An aspartate on a loop is the landmark of this site, in a DUF1934 domain-containing protein from Paucilactobacillus. The binder is a nanobody, and both chains are numbered sequentially, without an antibody numbering scheme. All structures and binding outcomes here are computed, with nothing measured at the bench.

Target: MNKIKQKNNVQVKLKTTIIQPEGREEFEFSEPGQFIQMGGAYYLRYTEIQDGIETPVTFKFMDQSVVLTRHSDNRARFEFQLGKSIATHYQSAYGMMNLSVVTKKMVLNLNENENNGELWVDYELKSVDNVIGKYQIRLQFFN

Starting nanobody: EVQLVESGGGVVQPGGSLRLSCVASRILDILLTVAWYRQTPGNQRDWLATITYSGRTYYADSVKGRFTVSRDNAKNTVYLQMNSLRPEDTALYYCRDRLLYYWGQGTLVTVSS

Structure prediction before any mutation:
């Protein structure tokens, strides 16, 4: 049987905060997107429009993990699992980057029957043993 | 610590030209999509131009035709060629990557009228 709520239009709001020693910077997106149920997982897809570029973005929500993928020339894939350090995949013409995502905080609330939800992630990027960036994601979607 | 370093700013007369450089730290041995911005005191940074890893370019209407962004991948460097400069182009110029979102300290361009 076809399920009407497997793919639903939503409004996506994302705020990313970059935390540096000299202060905080943030950027925001507010874009239409789609909330999709497929294969035992939930997906949020939208397009970021920034700096003259449109970048398709996918969040994959699983039981204890969230995967963020940005589909650009250099596909970037970050996996968040609370309290874990996970090697990221960033493919370029010159090879893969050796970065790890260390998730310090993660709160995920999905209301799949109402096609809304929110995600809070505080994470660090590490190169080998060095922290090279600290970030906060605050994502909301609703119809 | 990874950071982007802008250079090439200076003082030039109206109608003049400058070429800015943006050099990324080699810690990340990758090629990044880089965007140029400028900022005057008390205002937010304004986007000017973007160059992707593959070399596609995008420009804000305010600088299209006067500014050209380019890259030298062997040097991990992105350039902003600024021609036909005007007093309104006086600002602090920044580059930023679109993967890690690092800002540099900026390089000052002054166009004296």
């Amino acid at each position: 049987m076809n399920k009407i709520k497997q793919k639903n239009n939503v409004q996506v709001k994302l705020k990313t905060t970059i935390i540096q020693p000299e202060g905080r910077e943030e950027f925001e997106f507010s874009e239409p997107g789609q909330f999709i149920q497929m294969g035992g997982a939930y997906y949020l897809r939208y397009t970021e429009i920034q700096d003259g570029i449109e970048t398709p973005v996918t969040f994959k929500f699983m039981d204890q993990s969230v995967v963020l993928t940005r589909h650009s020339d250099n596909r970037a894939r970050f996996e968040f699992q609370l309290g874990k350090s996970i090697a990221t995949h960033y493919q370029s013409a010159y090879g893969m980057m050796n970065l790890s995502v260390v998730t310090k905080k993660m709160v995920l609330n999905l209301n799949e029957n109402e096609n809304n939800g929110e995600l809070w992630v505080d994470y660090e990027l590490k190169s080998v043993d060095n922290v090279i960036g600290k970030y906060q994601i605050r994502l909301q979607f609703f119809n | 610590e990874v950071q982007l370093v802008e250079s090439g700013g200076g003082v030039v007369q109206p109608g003049g030209s400058l070429r800015l450089s943006c050099v990324a730290s080699r810690i990340l041995d990758i090629l990044l999509t880089v965007a140029w911005y400028r900022q005057t005191p008390g205002n937010q940074r304004d986007w000017l131009a973007t160059i992707t890893y593959s070399g596609r370019t995008y420009y804000a209407d305010s600088v299209k035709g006067r500014f050209t962004v380019s890259r030298d991948n062997a040097k991990n460097t992105v350039y902003l060629q600024m021609n036909s400069l005007r007093p309104e182009d006086t600002a602090l110029y920044y580059c930023r990557d679109r993967l890690l979102y690092y800002w540099g300290q900026g390089t000052l361009v002054t166009v004296s009228s």

That aspartate, the target's Asp51, lies among the binder's Tyr37, Trp47, Thr50, Arg96 and Arg98. Every swap below is in the binder, and each design is built from and compared with the working design, the best so far.

What happens on swapping isoleucine 30 to histidine and tyrosine 101 to tryptophan? Ile30, in CDR1, rests on the target's Met97, and Tyr101, in CDR3, on its Ile18 and Phe27.

Prediction: The pair is harmless but is not kept. His30 still meets Met97, adding the target's Tyr94 and a hydrogen bond to its Ser92. Trp101 keeps the old contacts and reaches the target's Gln50, so this patch seems to accept another aromatic ring.

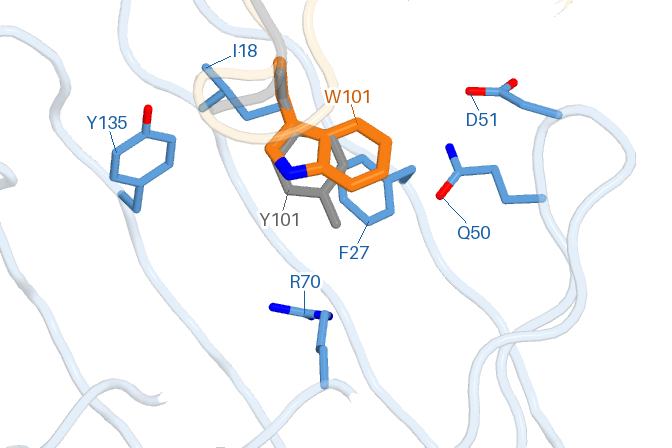
Tyrosine 101 to tryptophan near the target's Ile18, Phe27 and Gln50, with the old side chain gray, the new one orange and target residues blue. Only one of the repeated predictions is pictured each time, with dashes for its possible hydrogen bonds; the discussion ignores those that don't recur across predictions.

How does the design fare with tyrosine 53 to aspartate and leucine 99 to threonine? Tyr53, in CDR2, lies against the target's Asn74, Ala93 and Tyr94, while Leu99, in CDR3, touches its Tyr90.

Prediction: It ranks worse. Asp53 hydrogen-bonds to Asn74 and the Ala93 backbone but sits near the target's like-charged Asp73. Thr99 hydrogen-bonds to Tyr90, yet offers less nonpolar surface than leucine. That may be the cost, though this pair cannot separate the swaps.

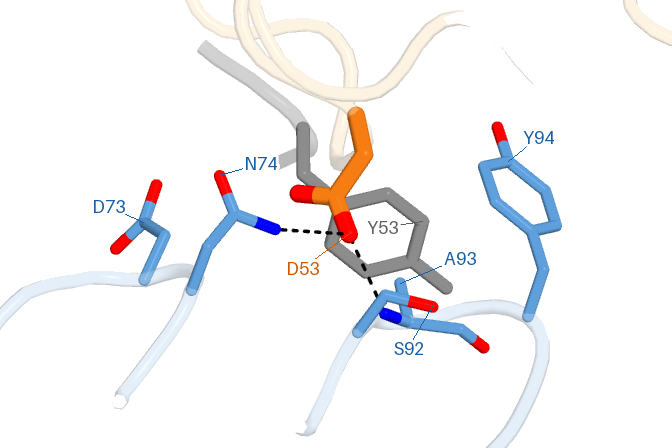
Tyrosine 53 to aspartate, with the target's Asp73, Asn74, Ala93 and Tyr94.

What about serine 54 to lysine with leucine 99 to tyrosine? Ser54, in CDR2, hydrogen-bonds to the target's Asp73, and Leu99 leans on its Tyr90.

Prediction: Binding is expected to weaken. Lys54 touches Asp73 without a hydrogen bond or salt bridge, so an opposite charge nearby is no guarantee of pairing. Tyr99 stays on Tyr90, but the binder's Ile30 leaves the target's Met97. Either swap could be responsible.

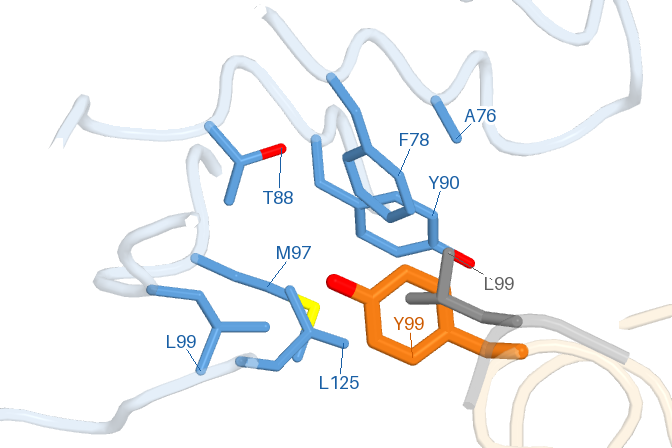
Leucine 99 to tyrosine, with the target's Phe78, Tyr90 and Met97.

What follows from aspartate 29 to glycine and threonine 52 to glycine? Asp29, in CDR1, has no stable partner, and Thr52, in CDR2, hydrogen-bonds to the target's Asp73.

Prediction: The ranking hardly moves, and the working design stays. Gly29 only grazes the target's Ser92 and Ala93, and Gly52 scarcely reaches Asp73. The threonine's bond appears dispensable here, perhaps because the binder's Ser54 serves the same aspartate.

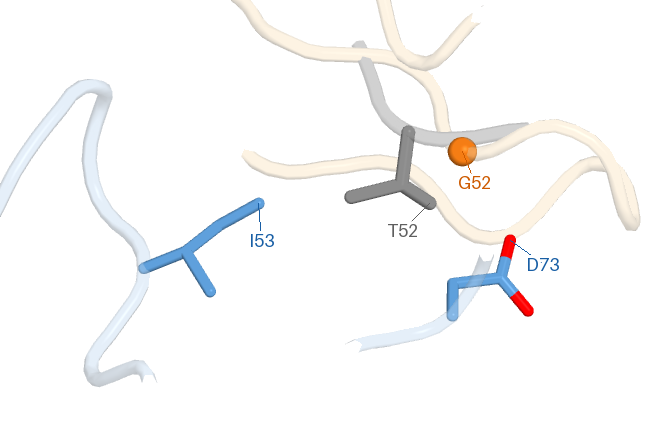
Threonine 52 to glycine, with the target's Ile53 and Asp73.

How do threonine 52 to alanine and tyrosine 101 to aspartate compare? Thr52 bonds to the target's Asp73, and Tyr101 covers its Ile18 and Phe27.

Prediction: The design ranks far worse, with no reliable binding position to inspect. Since glycine was tolerated at 52, suspicion falls on Asp101, which would put a charge against a nonpolar patch.

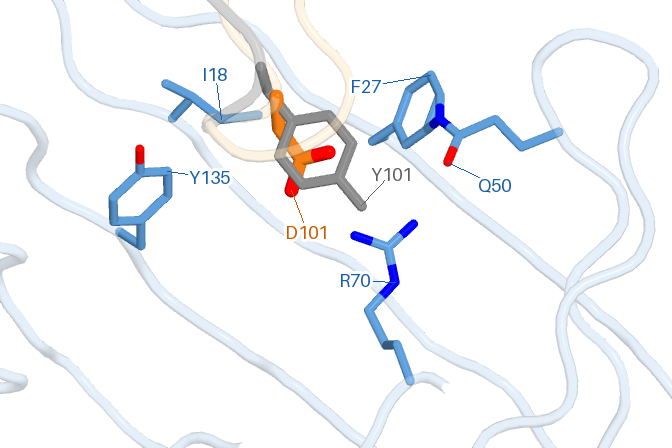
Tyrosine 101 to aspartate, with the target's Ile18 and Phe27.

What is the effect of leucine 31 to phenylalanine and threonine 33 to valine, both in CDR1? Leu31 touches the target's Tyr94, while Thr33 just brushes its Ile53 and Asn74.

Prediction: The swaps are harmful. Phe31 finds no lasting contact, and Val33 only skims Ile53. Losing the contact with Tyr94 may matter, and the larger ring gains nothing in return.

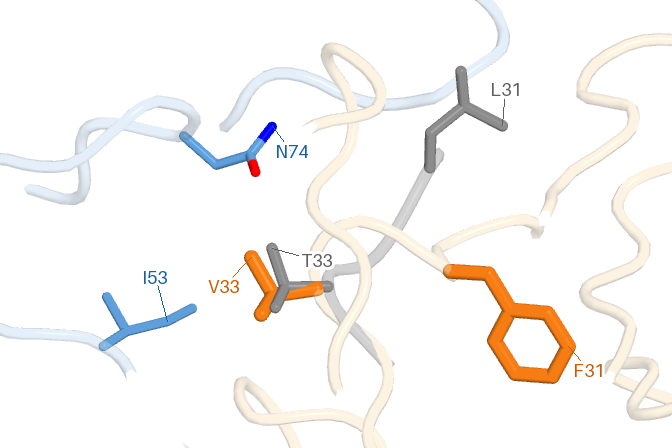
Leucine 31 to phenylalanine and threonine 33 to valine near the target's Ile53 and Asn74, with the old binder laid onto the new pose.

What comes of tyrosine 53 to tryptophan and tyrosine 101 to isoleucine? Tyr53 meets the target's Asn74, Ala93 and Tyr94, and Tyr101 its Ile18 and Phe27.

Prediction: Modelled binding weakens sharply, and the nanobody cannot be placed with confidence. Tryptophan may crowd the loops around position 53, or isoleucine may lack the broad, flat face that tyrosine and tryptophan offer at 101.

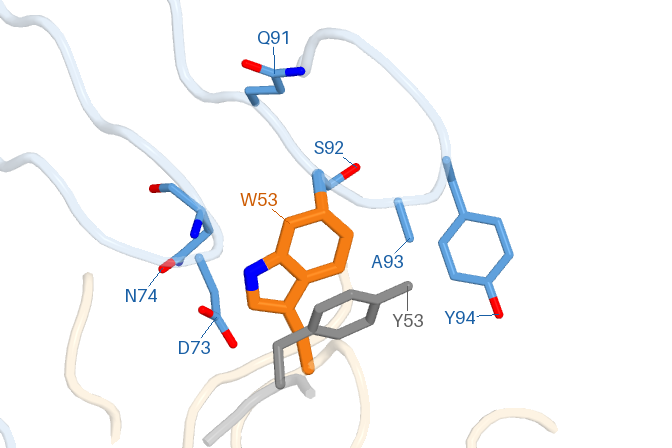
Tyrosine 53 to tryptophan, with the target's Asn74, Ala93 and Tyr94.

What happens with alanine 35 to arginine and arginine 98 to tyrosine? Ala35, in CDR1, sits against the target's Asp51. Arg98, in CDR3, forms a salt bridge with that aspartate and touches the target's Ile53.

Prediction: This ranks far worse and yields no trustworthy complex. Arginine complements aspartate in charge, but may not fit a space occupied by alanine's methyl group. The tyrosine could also contribute.

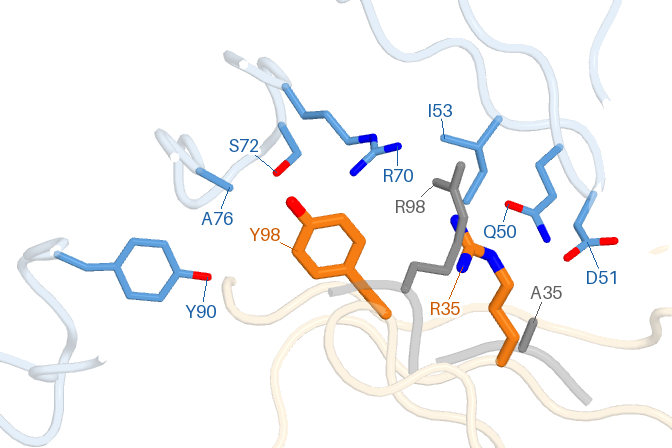
Alanine 35 to arginine and arginine 98 to tyrosine, with the target's Gln50, Asp51 and Ile53.

And isoleucine 27 to leucine with arginine 98 to serine? Ile27, in CDR1, barely reaches the target's Ser127, while Arg98 pairs with its Asp51.

Prediction: Expected binding is about the same, so neither swap is adopted. Leu27 settles on the target's Asn130, Ser98 only grazes Asp51, and the binder's Trp47 gains a hydrogen bond to that residue's backbone. The salt bridge seems expendable here, possibly because the binder's Arg96 supplies another.

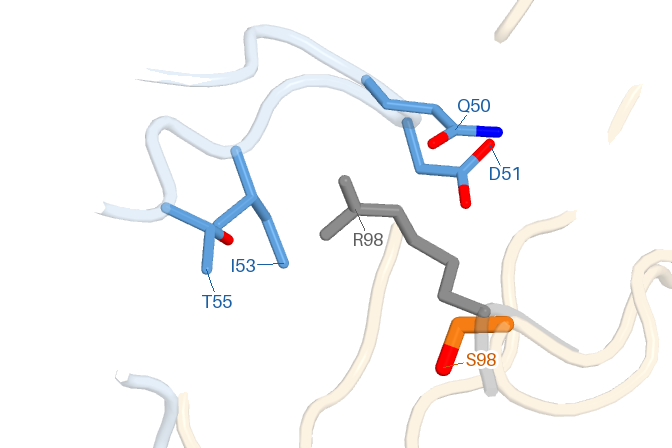
Arginine 98 to serine, with the target's Gln50, Asp51 and Ile53.

What do arginine 98 to lysine and leucine 100 to glutamate do? Arg98 pairs with the target's Asp51. Leu100, also in CDR3, rests on the target's Ile132, and its backbone hydrogen-bonds to the target's Tyr135.

Prediction: They are very harmful, leaving no dependable docking arrangement. Glutamate would be poorly suited to the greasy surface of Ile132. Lysine keeps the positive charge, but cannot be assumed to reproduce arginine's bonding geometry.

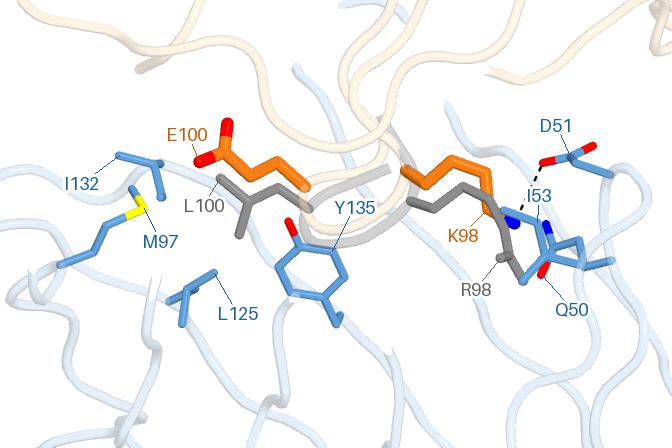
Arginine 98 to lysine and leucine 100 to glutamate, with the target's Asp51, Ile132 and Tyr135.

How does tyrosine 53 to aspartate fare alongside tyrosine 58 to valine? Tyr53 lies on the target's Asn74, Ala93 and Tyr94, and Tyr58, also in CDR2, on its Gly52 and Ile53.

Prediction: It ranks better and becomes the working design. Asp53 hydrogen-bonds to Asn74 and the Ala93 backbone, Val58 keeps contact with Gly52, and the binder's Arg56 forms a salt bridge with the target's Asp73. A small polar side chain plausibly suits these loops. Yet Asp53 also appeared in a design that ranked worse, so the partner swap matters and the credit belongs to the pair.

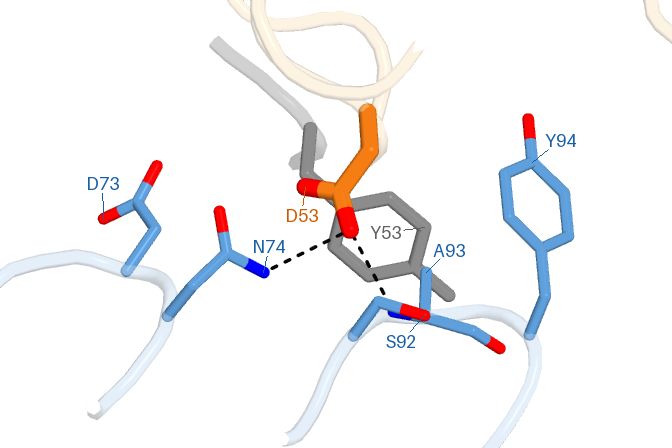
Tyrosine 53 to aspartate, with the target's Asp73, Asn74, Ala93 and Tyr94.

What results from arginine 98 to tyrosine and leucine 100 to tyrosine? Arg98 now hydrogen-bonds to the target's Gln50 and Thr55 as well as pairing with its Asp51. Leu100 still meets the target's Ile132 and Tyr135.

Prediction: The pair is expected to weaken binding. Tyr98 hydrogen-bonds to Asp51 without the charge pairing, and the binder's Ala35 and Trp47 each lose a contact with that aspartate. Tyr100 keeps the old contacts and adds the target's Leu99 and Leu125, apparently too little to offset the disturbance around Asp51.

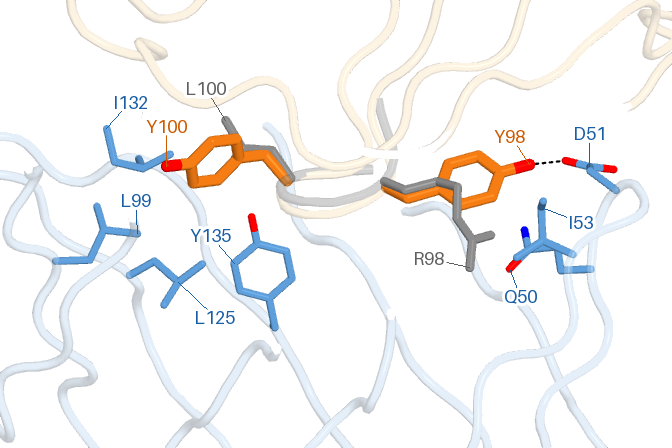
Arginine 98 to tyrosine and leucine 100 to tyrosine, with the target's Asp51, Leu125 and Ile132.

What about leucine 32 to serine and arginine 96 to histidine? Leu32, in CDR1, touches the target's Tyr90, and Arg96, in CDR3, forms a salt bridge with its Asp51.

Prediction: The design ranks worse. Ser32 hardly reaches Tyr90, and His96, shorter and mostly uncharged, holds no stable contact. Either the lost nonpolar contact or the lost salt bridge could explain the drop.

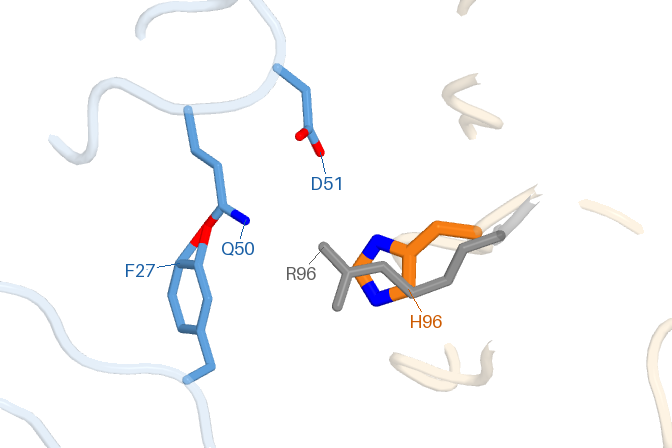
Arginine 96 to histidine, with the target's Phe27, Gln50 and Asp51.

What is the effect of arginine 26 to glycine and leucine 100 to glycine? Arg26, in CDR1, has no regular partner, while Leu100 meets the target's Ile132 and Tyr135.

Prediction: Computed binding weakens. Gly26 has no partner either, and Gly100 loses both contacts, merely brushing the target's Ile18. The binder's Arg98 trades the target's Asp51 for its Glu48 and nears its like-charged Arg70. This suggests that the leucine helps hold CDR3 in place.

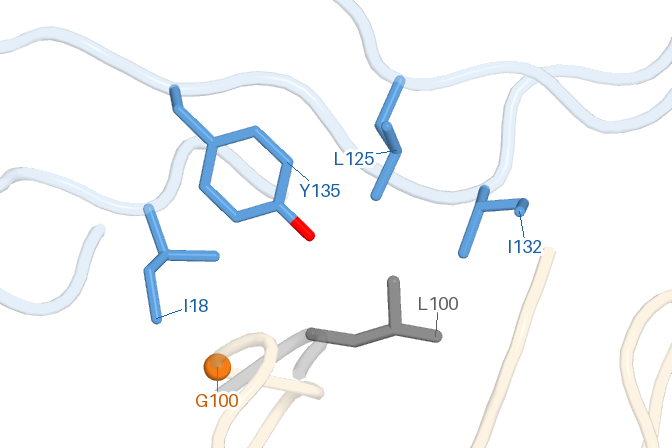
Leucine 100 to glycine, with the target's Ile18, Ile132 and Tyr135.

How do leucine 31 to phenylalanine and threonine 50 to asparagine fare? Leu31 has no stable contact in the working design. Thr50, in CDR2, hydrogen-bonds to the backbone of the target's Asp51 and touches its Ile53.

Prediction: They rank far worse. Phe31 remains unengaged, and Asn50 keeps Ile53 but loses the hydrogen bond. The binder's Ala35 and Trp47 also each lose a contact with Asp51. Threonine's hydroxyl probably helps seat this loop, though Phe31 has now appeared in two poorer designs and may share the blame.

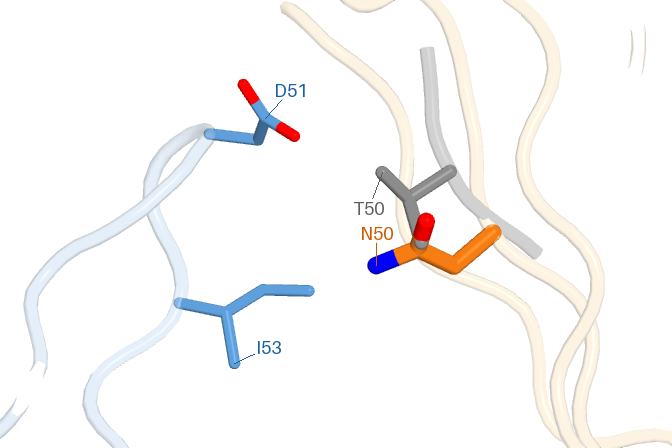
Threonine 50 to asparagine, with the target's Asp51 and Ile53.

What happens with arginine 98 to lysine and leucine 100 to glycine? Arg98 bonds to the target's Gln50, Asp51 and Thr55, and Leu100 meets its Ile132 and Tyr135.

Prediction: Expected binding weakens greatly. Lys98 only skims the target's Glu48 and Gln50, Gly100 just grazes its Ile18, and the binder's Val2 leaves Ile132. The drop exceeds that of the earlier Gly100 design, hinting that lysine is a poor substitute here despite its charge.

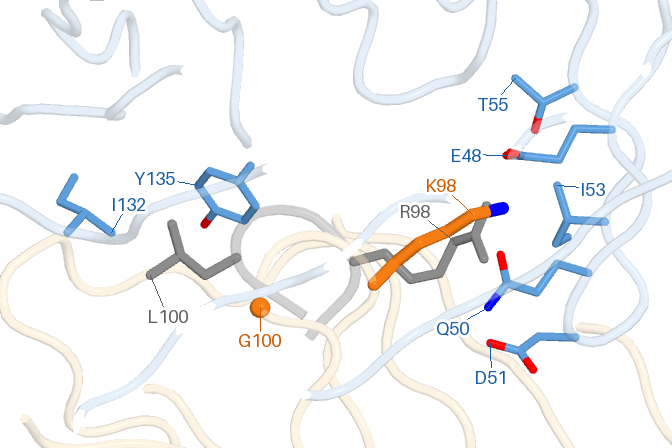
Arginine 98 to lysine and leucine 100 to glycine, with the target's Gln50, Asp51 and Ile132.

What follows from aspartate 29 to tyrosine and threonine 33 to serine? Neither of these CDR1 residues has a stable contact in the working design.

Prediction: The pair is helpful and is carried forward. Tyr29 lies against the target's Met97 and Ile132, Ser33 stays free, and the binder's Arg26 reaches the target's Asn130. Covering nonpolar surface with a ring is the likeliest source of the gain, although the swaps were not tried separately.

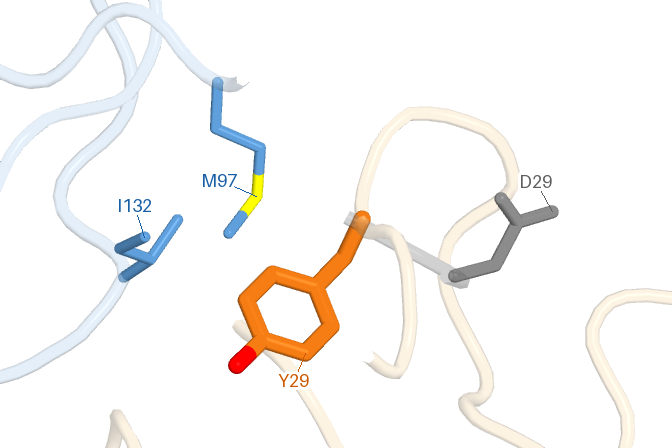
Aspartate 29 to tyrosine, with the target's Met97 and Ile132.

This design is the best overall, carrying Tyr29, Ser33, Asp53 and Val58. It ranks far better than the start, with moderate confidence in its predicted interface.

Final nanobody: EVQLVESGGGVVQPGGSLRLSCVASRILYILLSVAWYRQTPGNQRDWLATITDSGRTVYADSVKGRFTVSRDNAKNTVYLQMNSLRPEDTALYYCRDRLLYYWGQGTLVTVSS

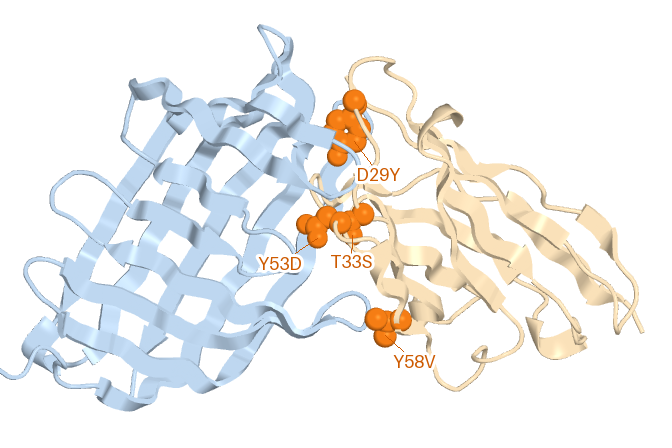
The whole final complex, with the target pale blue, the binder pale orange and side chains that differ from the start as orange spheres.

The predictions favor a binder that surrounds the target's Asp51 with a small Ala35, hydrogen bonds from Tyr37, Trp47 and Thr50, and positive charge from Arg96. Arginine is the safest choice at 98, though serine was tolerated once. At the target's Asp73 and Asn74 they favor polar CDR2 side chains, with Asp53 accompanied by Val58 and with Arg56 pairing with Asp73. On the nonpolar strands they favor an aromatic ring at 101 against the target's Ile18 and Phe27, Leu100 against its Ile132, and Tyr29 spanning its Met97 and Ile132, with leucines retained at 32 and 99.

Because every swap came with a partner, the cautions are inferences: avoid acidic side chains at 100 and 101, glycine at 100, lysine or tyrosine at 98, asparagine at 50, phenylalanine at 31 and bulk at 35.